# Designing a minibinder for UPF0225 protein SFUL_6445

How can a small helical protein fit a surface that mixes acidic side chains, aromatic rings and exposed strand backbone? Covering nonpolar groups is generally favorable, but polar groups that lose their water need new partners. This site on UPF0225 protein SFUL_6445 poses that problem for a 93-residue minibinder.

Target sequence: MSRRTSRPRQPAAAPQAPRITPASPCPCGLTATYGECCGRFHSGSAAAPTCEALMRSRYAAFVVRDAAYLLRTWHPETRPPGVDFDPAMRWTGLEILATTEGSAFHTTGTVTFRAHYTDDGRPDSLHEHSRFVRHEGAWVYATAVFVD

Starting binder sequence: GKEEEMREELERRKVKFFKFLERSKIKERKEIAFNLSLFRRVVLDRFEKKYGLDISKVRKEFAENPEKRIGNGDRKSIERYLDEFIEKVLEEQ

The predicted pose of the binder on its target:
Amino acid sequence: MSRRTSRPRQPAAAPQAPRITPASPCPCGLTATYGECCGRFHSGSAAAPTCEALMRSRYAAFVVRDAAYLLRTWHPETRPPGVDFDPAMRWTGLEILATTEGSAFHTTGTVTFRAHYTDDGRPDSLHEHSRFVRHEGAWVYATAVFVD
Amino acid sequence: GKEEEMREELERRKVKFFKFLERSKIKERKEIAFNLSLFRRVVLDRFEKKYGLDISKVRKEFAENPEKRIGNGDRKSIERYLDEFIEKVLEEQ
């Protein structure tokens, strides 16, 4: 749905979700465009080859609010019925802190990361340890552990 | 003062924990309890260092697996657990 209208648009009164196009920098923090990076995974033209790539792509999906990608990359045993996005929350950065296993040659892996956000304009971050497994040949998110 | 600063930080950390649960969609009591035990450990370590608290009483009172204190793992039971923990930490200043 297009933004309104034939009259001049009034300035936004509240924070708006960032617009990410295929030419935008990828929100995952790698130095490629969204279309060449996580957008490939979101469109389905490629699958994430490692658990780090999956983690980055899922973070990017939270930024662009792609619930379908999040659900299809969720292990079926832990998959929720849906994903909601808090309109007051904005993701502002991702730091990968550590990984274990998770290569193309592994069937399990972990990523420890810090995700930065604002909540109604107030900056904060989540520090998490996420676990990933191969399910039917593809990396999927299994569960997370709160770190800080 | 010090108590007000500590309470503000504890409440912010509680909000972050609930944001984690909402995003991760963790629903199982055992997983919630495990994450509560980690939250507890981080708070105690940080507050001991930052505020010089003697955390030995809080550590002993909250040594048991949180699973036994969160009922069916609903938000109200989790928040009650966290509020009890927070008030105990504040008592040790």

All structures and binding outcomes here come from computation, not measurement. Each mutant carries one substitution and is compared with the baseline, the best design so far.

## p.Arg12Lys

Can lysine stand in for arginine in the binder's first helix?

Prediction: The modelled interaction gets much weaker. Arg12 forms a salt bridge with target Asp124, whereas the mutant cannot be placed reliably. Both residues are positive, so arginine's reach or its broad guanidinium group may matter.

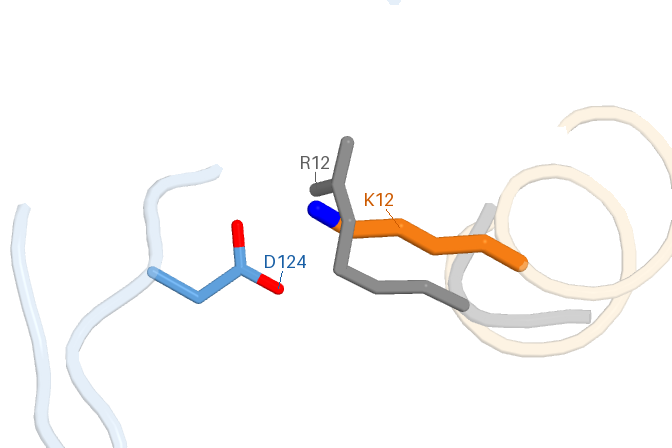
Close-up of p.Arg12Lys, with the old side chain in gray, the new one in orange and target Asp124 in blue. Dashes in these pictures mark polar contacts in a single prediction; only those that persist from model to model count as bonds in the text.

## p.Lys25Gly

What happens when this binder loop residue loses its side chain?

Prediction: The modelled interaction gets stronger, and this mutant becomes the baseline. Lys25 rests against target Trp74 and Pro80, while glycine only grazes Trp74 and Thr78. Elsewhere, the backbone of binder Ser24 gains a hydrogen bond to target Tyr141, and binder Leu38 meets target Phe146, although binder Lys16 loses its packing against target Asp124. Glycine's flexibility may let its neighbors settle more favorably.

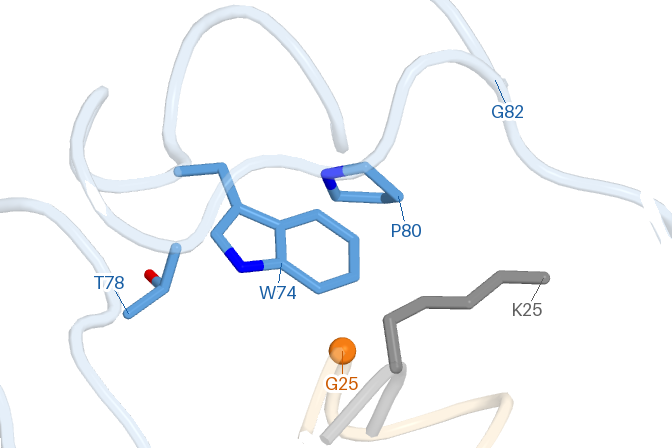
The p.Lys25Gly substitution with target Trp74, Thr78, Pro80 and Gly82.

## p.Phe20Tyr

What does a hydroxyl do on this first-helix ring?

Prediction: It greatly weakens the modelled interaction. Phe20 sits against target Glu128, Ala144, Val145 and Phe146, but tyrosine yields no dependable bound arrangement. The hydroxyl may lack room, or be buried without a suitable partner.

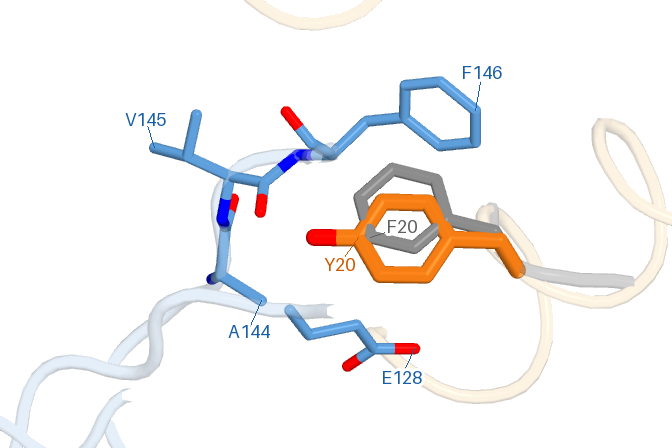
The p.Phe20Tyr mutant overlaid on the baseline pose, with target Glu128, Ala144, Val145 and Phe146.

## p.Arg46Val

How does valine compare with arginine in the binder's second helix?

Prediction: The modelled interaction is about the same, and Arg46 stays. Its salt bridge to target Asp148 disappears, and valine finds no lasting contact. This ion pair seems to add little, perhaps because water competes for both charges.

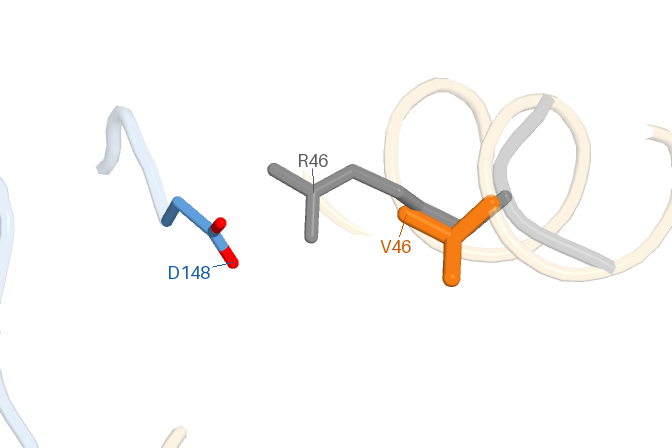
The p.Arg46Val substitution with target Asp148.

## p.Asn35Trp

What follows when a large aromatic replaces this second-helix amide?

Prediction: A much weaker modelled interaction results. Asn35 lies against target Phe146 and hydrogen-bonds to its backbone. The mutant's placement is uncertain, but a bulky indole probably cannot reproduce that close polar fit.

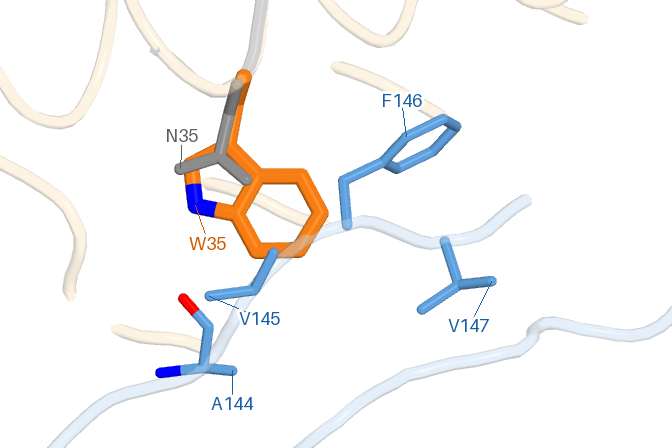
The p.Asn35Trp mutant laid onto the baseline pose, with target Ala144 through Val147.

## p.Lys16His

Can histidine take over from this first-helix lysine?

Prediction: The modelled interaction weakens sharply. Lys16 pairs with target Asp124 and hydrogen-bonds to the backbone of target Ser125. No reliable complex emerges with histidine, which is shorter and mostly uncharged at neutral pH, and so may satisfy neither partner.

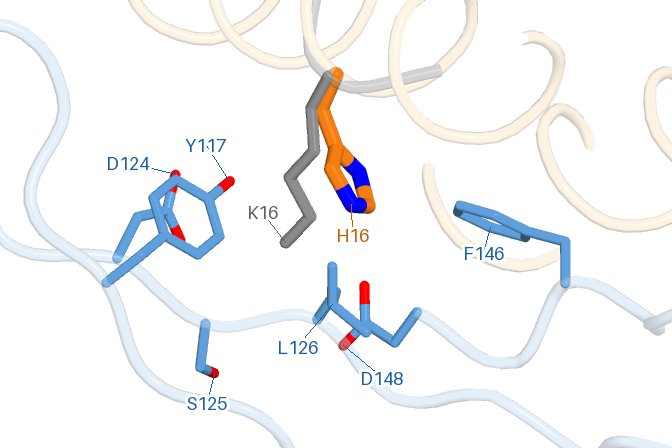
The p.Lys16His mutant on the baseline pose, with target residues including Asp124, Ser125 and Leu126.

## p.Asn35Met

Does flexible methionine suit binder position 35?

Prediction: The modelled interaction becomes far weaker, and the binding geometry is unresolved. Methionine lacks the amide with which Asn35 bonds to the backbone of target Phe146. Together with the tryptophan mutant, this suggests a need for a compact hydrogen-bonding group.

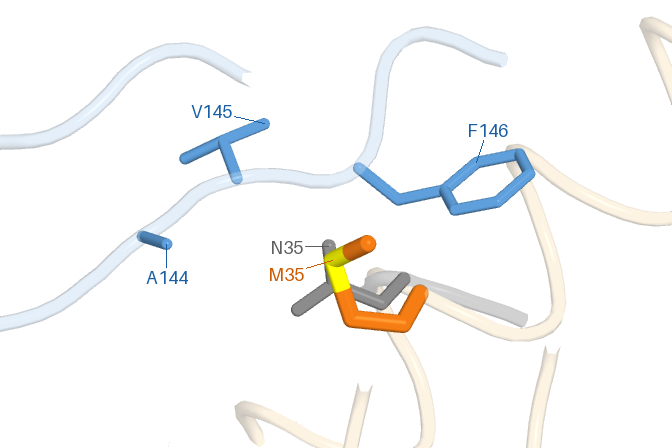
The p.Asn35Met mutant superimposed on the baseline pose, with target Ala144, Val145 and Phe146.

## p.Lys27Arg

What comes of exchanging one positive residue for another in the binder's loop?

Prediction: The modelled interaction strengthens, so Arg27 joins Gly25 in the baseline. Lysine only brushes target Thr78, Arg79 and Pro80. Arginine hydrogen-bonds to the Thr78 backbone and lies against Pro80, plausibly because its flat guanidinium offers both donors and a packing surface. Binder Lys16 and Lys19 also gain packing against target Leu126 and Met89, respectively, while binder Leu38 eases away from target Phe146.

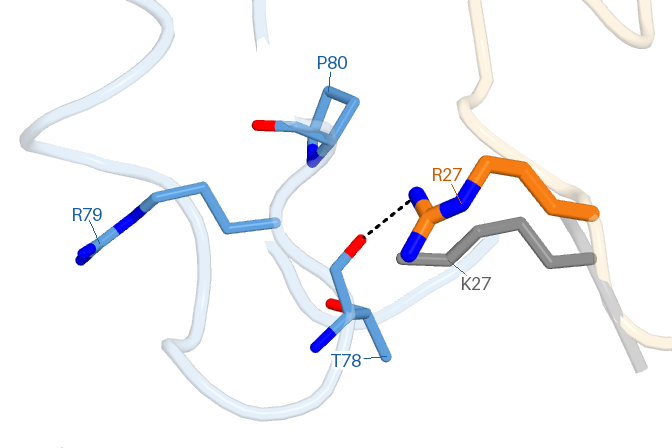
The p.Lys27Arg substitution with target Thr78, Arg79 and Pro80.

## p.Ser24Tyr

How does tyrosine fare at the end of the binder's first helix?

Prediction: It makes the modelled interaction much weaker. Ser24 bonds through its backbone to target Tyr141, while the mutant has no trustworthy placement. Where the main chain comes this close, a large ring may not fit.

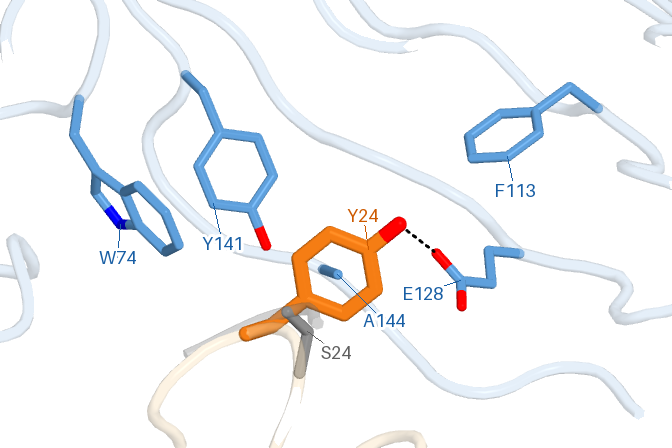
The p.Ser24Tyr substitution with target residues including Trp74, Tyr141 and Ala144.

## p.Ile26Val

Does trimming one carbon from this binder loop residue matter?

Prediction: The modelled interaction gets weaker. Both side chains only skim target Thr143 and Ala144, so local contacts do not explain the result. The effect may be indirect, as packing is lost between binder Asn35 and target Phe146, and between binder Val42 and target Asp148. Binder Lys16 also shifts its packing from target Leu126 to Asp124 and Phe146.

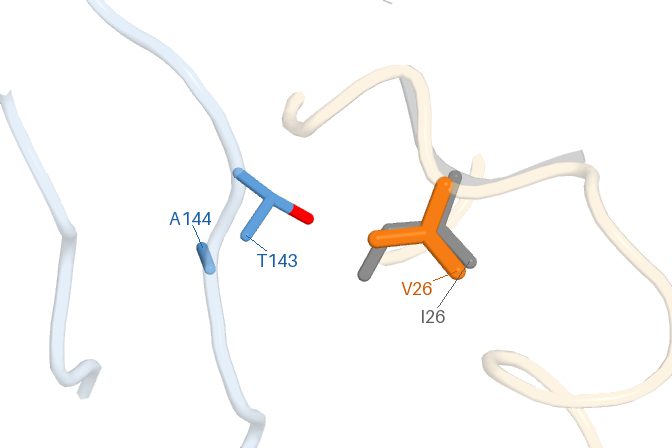
The p.Ile26Val substitution with target Thr143 and Ala144.

## p.Ser24Leu

What does leucine do at binder position 24?

Prediction: The modelled interaction is far weaker. Leucine keeps the backbone hydrogen bond and adds packing against target Tyr141 and Ala144. However, binder Arg27 loses its bond to target Thr78, and binder Lys19 its packing against target Met89. As with tyrosine, extra bulk may disturb the surrounding fit.

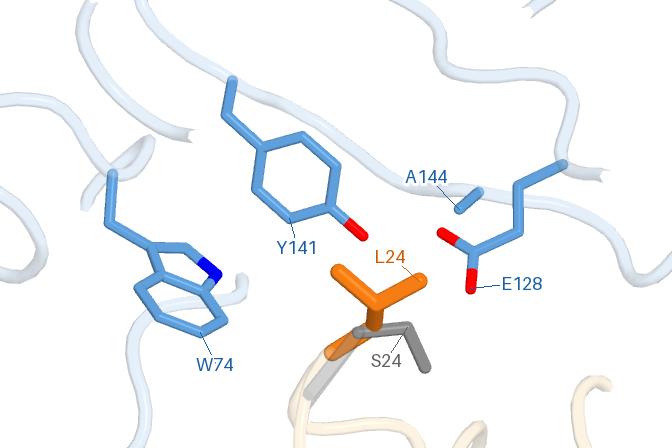
The p.Ser24Leu substitution with target Trp74, Glu128, Tyr141 and Ala144.

## p.Arg23Phe

What if an aromatic ring replaces this first-helix charge?

Prediction: A stronger modelled interaction results, and Phe23 enters the baseline. Arginine lies against target Phe62 and Trp91. Phenylalanine keeps those partners and adds Phe113, Leu126 and Glu128, while binder Arg27 gains contact with target Pro81. This largely nonpolar pocket probably accommodates a ring more readily than a charge.

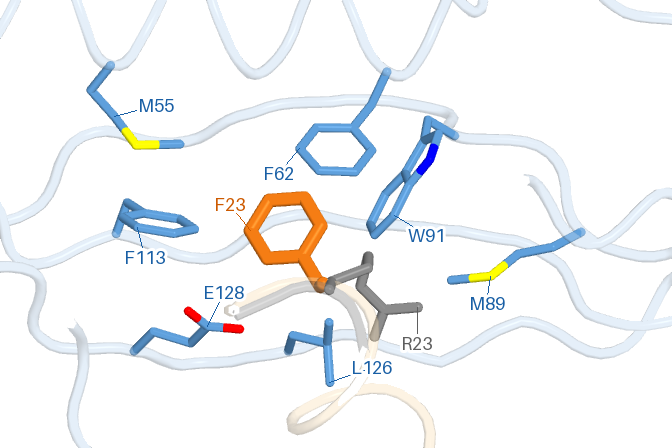
The p.Arg23Phe substitution with target residues including Phe62, Trp91, Phe113, Leu126 and Glu128.

## p.Phe20Val

Can a smaller hydrophobic residue serve at binder position 20?

Prediction: The modelled interaction weakens greatly. Valine retains target Phe146 but gives up Glu128, Ala144 and Val145, and binder Phe17 loses its own hold on Phe146. New contacts from binder Ser24 to target Glu128 and from binder Val42 to target Phe146 apparently cannot make up for the missing ring.

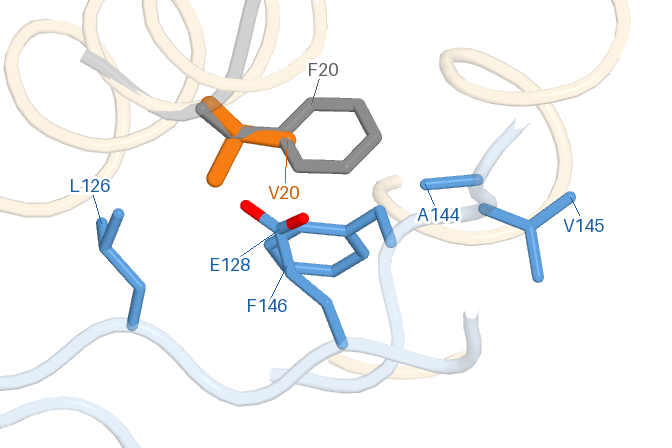
The p.Phe20Val substitution with target Leu126, Glu128, Ala144, Val145 and Phe146.

## p.Leu38Glu

What is the effect of a negative charge at this second-helix position?

Prediction: The modelled interaction hardly changes, and Leu38 is retained. Leucine makes only glancing contact with target Val145 and Phe146, and glutamate with Phe146. At this apparently peripheral position, the charge can probably remain in water.

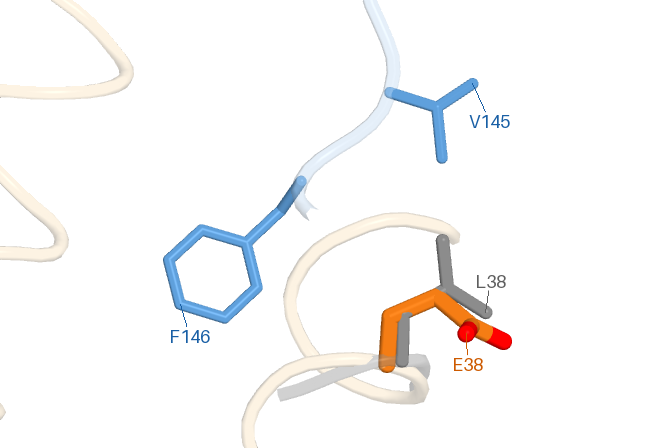
The p.Leu38Glu substitution with target Val145 and Phe146.

## p.Phe20Arg

How does a long, positive side chain perform at binder position 20?

Prediction: The modelled interaction gets much weaker. Arginine keeps contact with target Phe146 and hydrogen-bonds to the Val147 and Asp148 backbone, but abandons Glu128, Ala144 and Val145. Despite some new packing elsewhere, binder Arg12 and Arg13 lose their salt bridges to target Asp124 and Asp148, and binder Phe39 leaves target Phe146. The new hydrogen bonds seem to come at the expense of the wider fit.

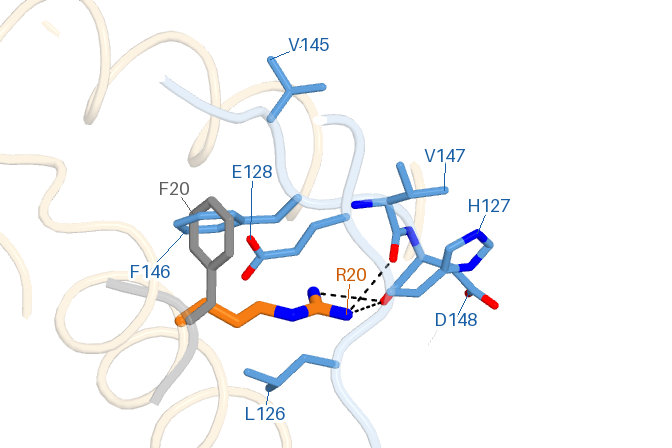
The p.Phe20Arg substitution with target residues including Glu128, Phe146, Val147 and Asp148.

## p.Phe23Trp

What does a larger ring bring to binder position 23?

Prediction: The modelled interaction holds roughly steady, so Phe23 remains. Tryptophan keeps target Phe62, Trp91 and Leu126, while trading Phe113 and Glu128 for Met89 and Tyr117. Among other shifts, binder Lys19 loses its packing against those same Met89 and Tyr117 residues, so gains and losses may cancel.

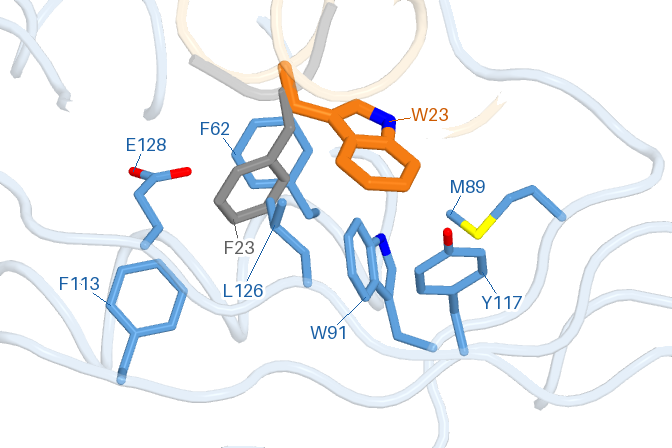
The p.Phe23Trp substitution with target residues including Phe62, Met89, Trp91 and Tyr117.

## p.Lys25Gly, p.Lys27Arg and p.Arg23Phe together

The best design in the series carries these three substitutions. Its modelled interaction is much stronger than that of the starting binder, and its interface is predicted with confidence.

Final binder sequence: GKEEEMREELERRKVKFFKFLEFSGIRERKEIAFNLSLFRRVVLDRFEKKYGLDISKVRKEFAENPEKRIGNGDRKSIERYLDEFIEKVLEEQ

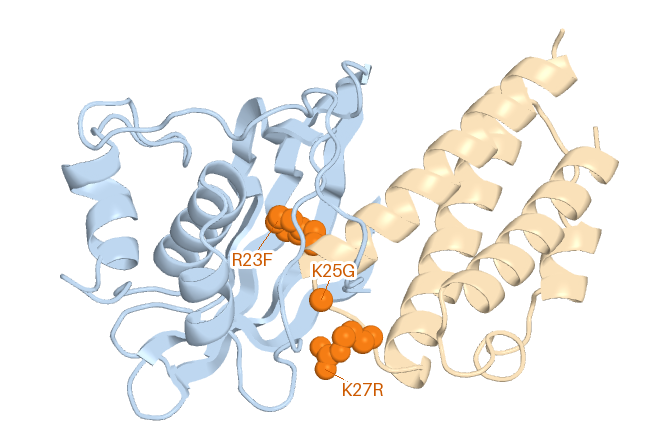
The whole final complex, with the target in pale blue, the binder in pale orange and the side chains that differ from the start as orange spheres.

The predictions favor a binder with an aromatic center. Position 20 calls for phenylalanine against the target strand around Phe146, and position 23 for phenylalanine or tryptophan beside target Phe62 and Trp91. Around that center they favor specific polar side chains: binder Arg12 and Lys16 at target Asp124, binder Asn35 at the backbone of target Phe146, and binder Arg27 at the backbone of target Thr78. Near the binder's loop, they prefer a small Ser24, a flexible Gly25 and the full length of Ile26.

Binder positions 38 and 46 tolerate the substitutions tried. The predictions argue against adding bulk at 24, replacing the amide at 35 with a hydrophobic group, shortening the basic side chains at 12 or 16, and exchanging Phe20 for a smaller, charged or hydroxyl-bearing residue.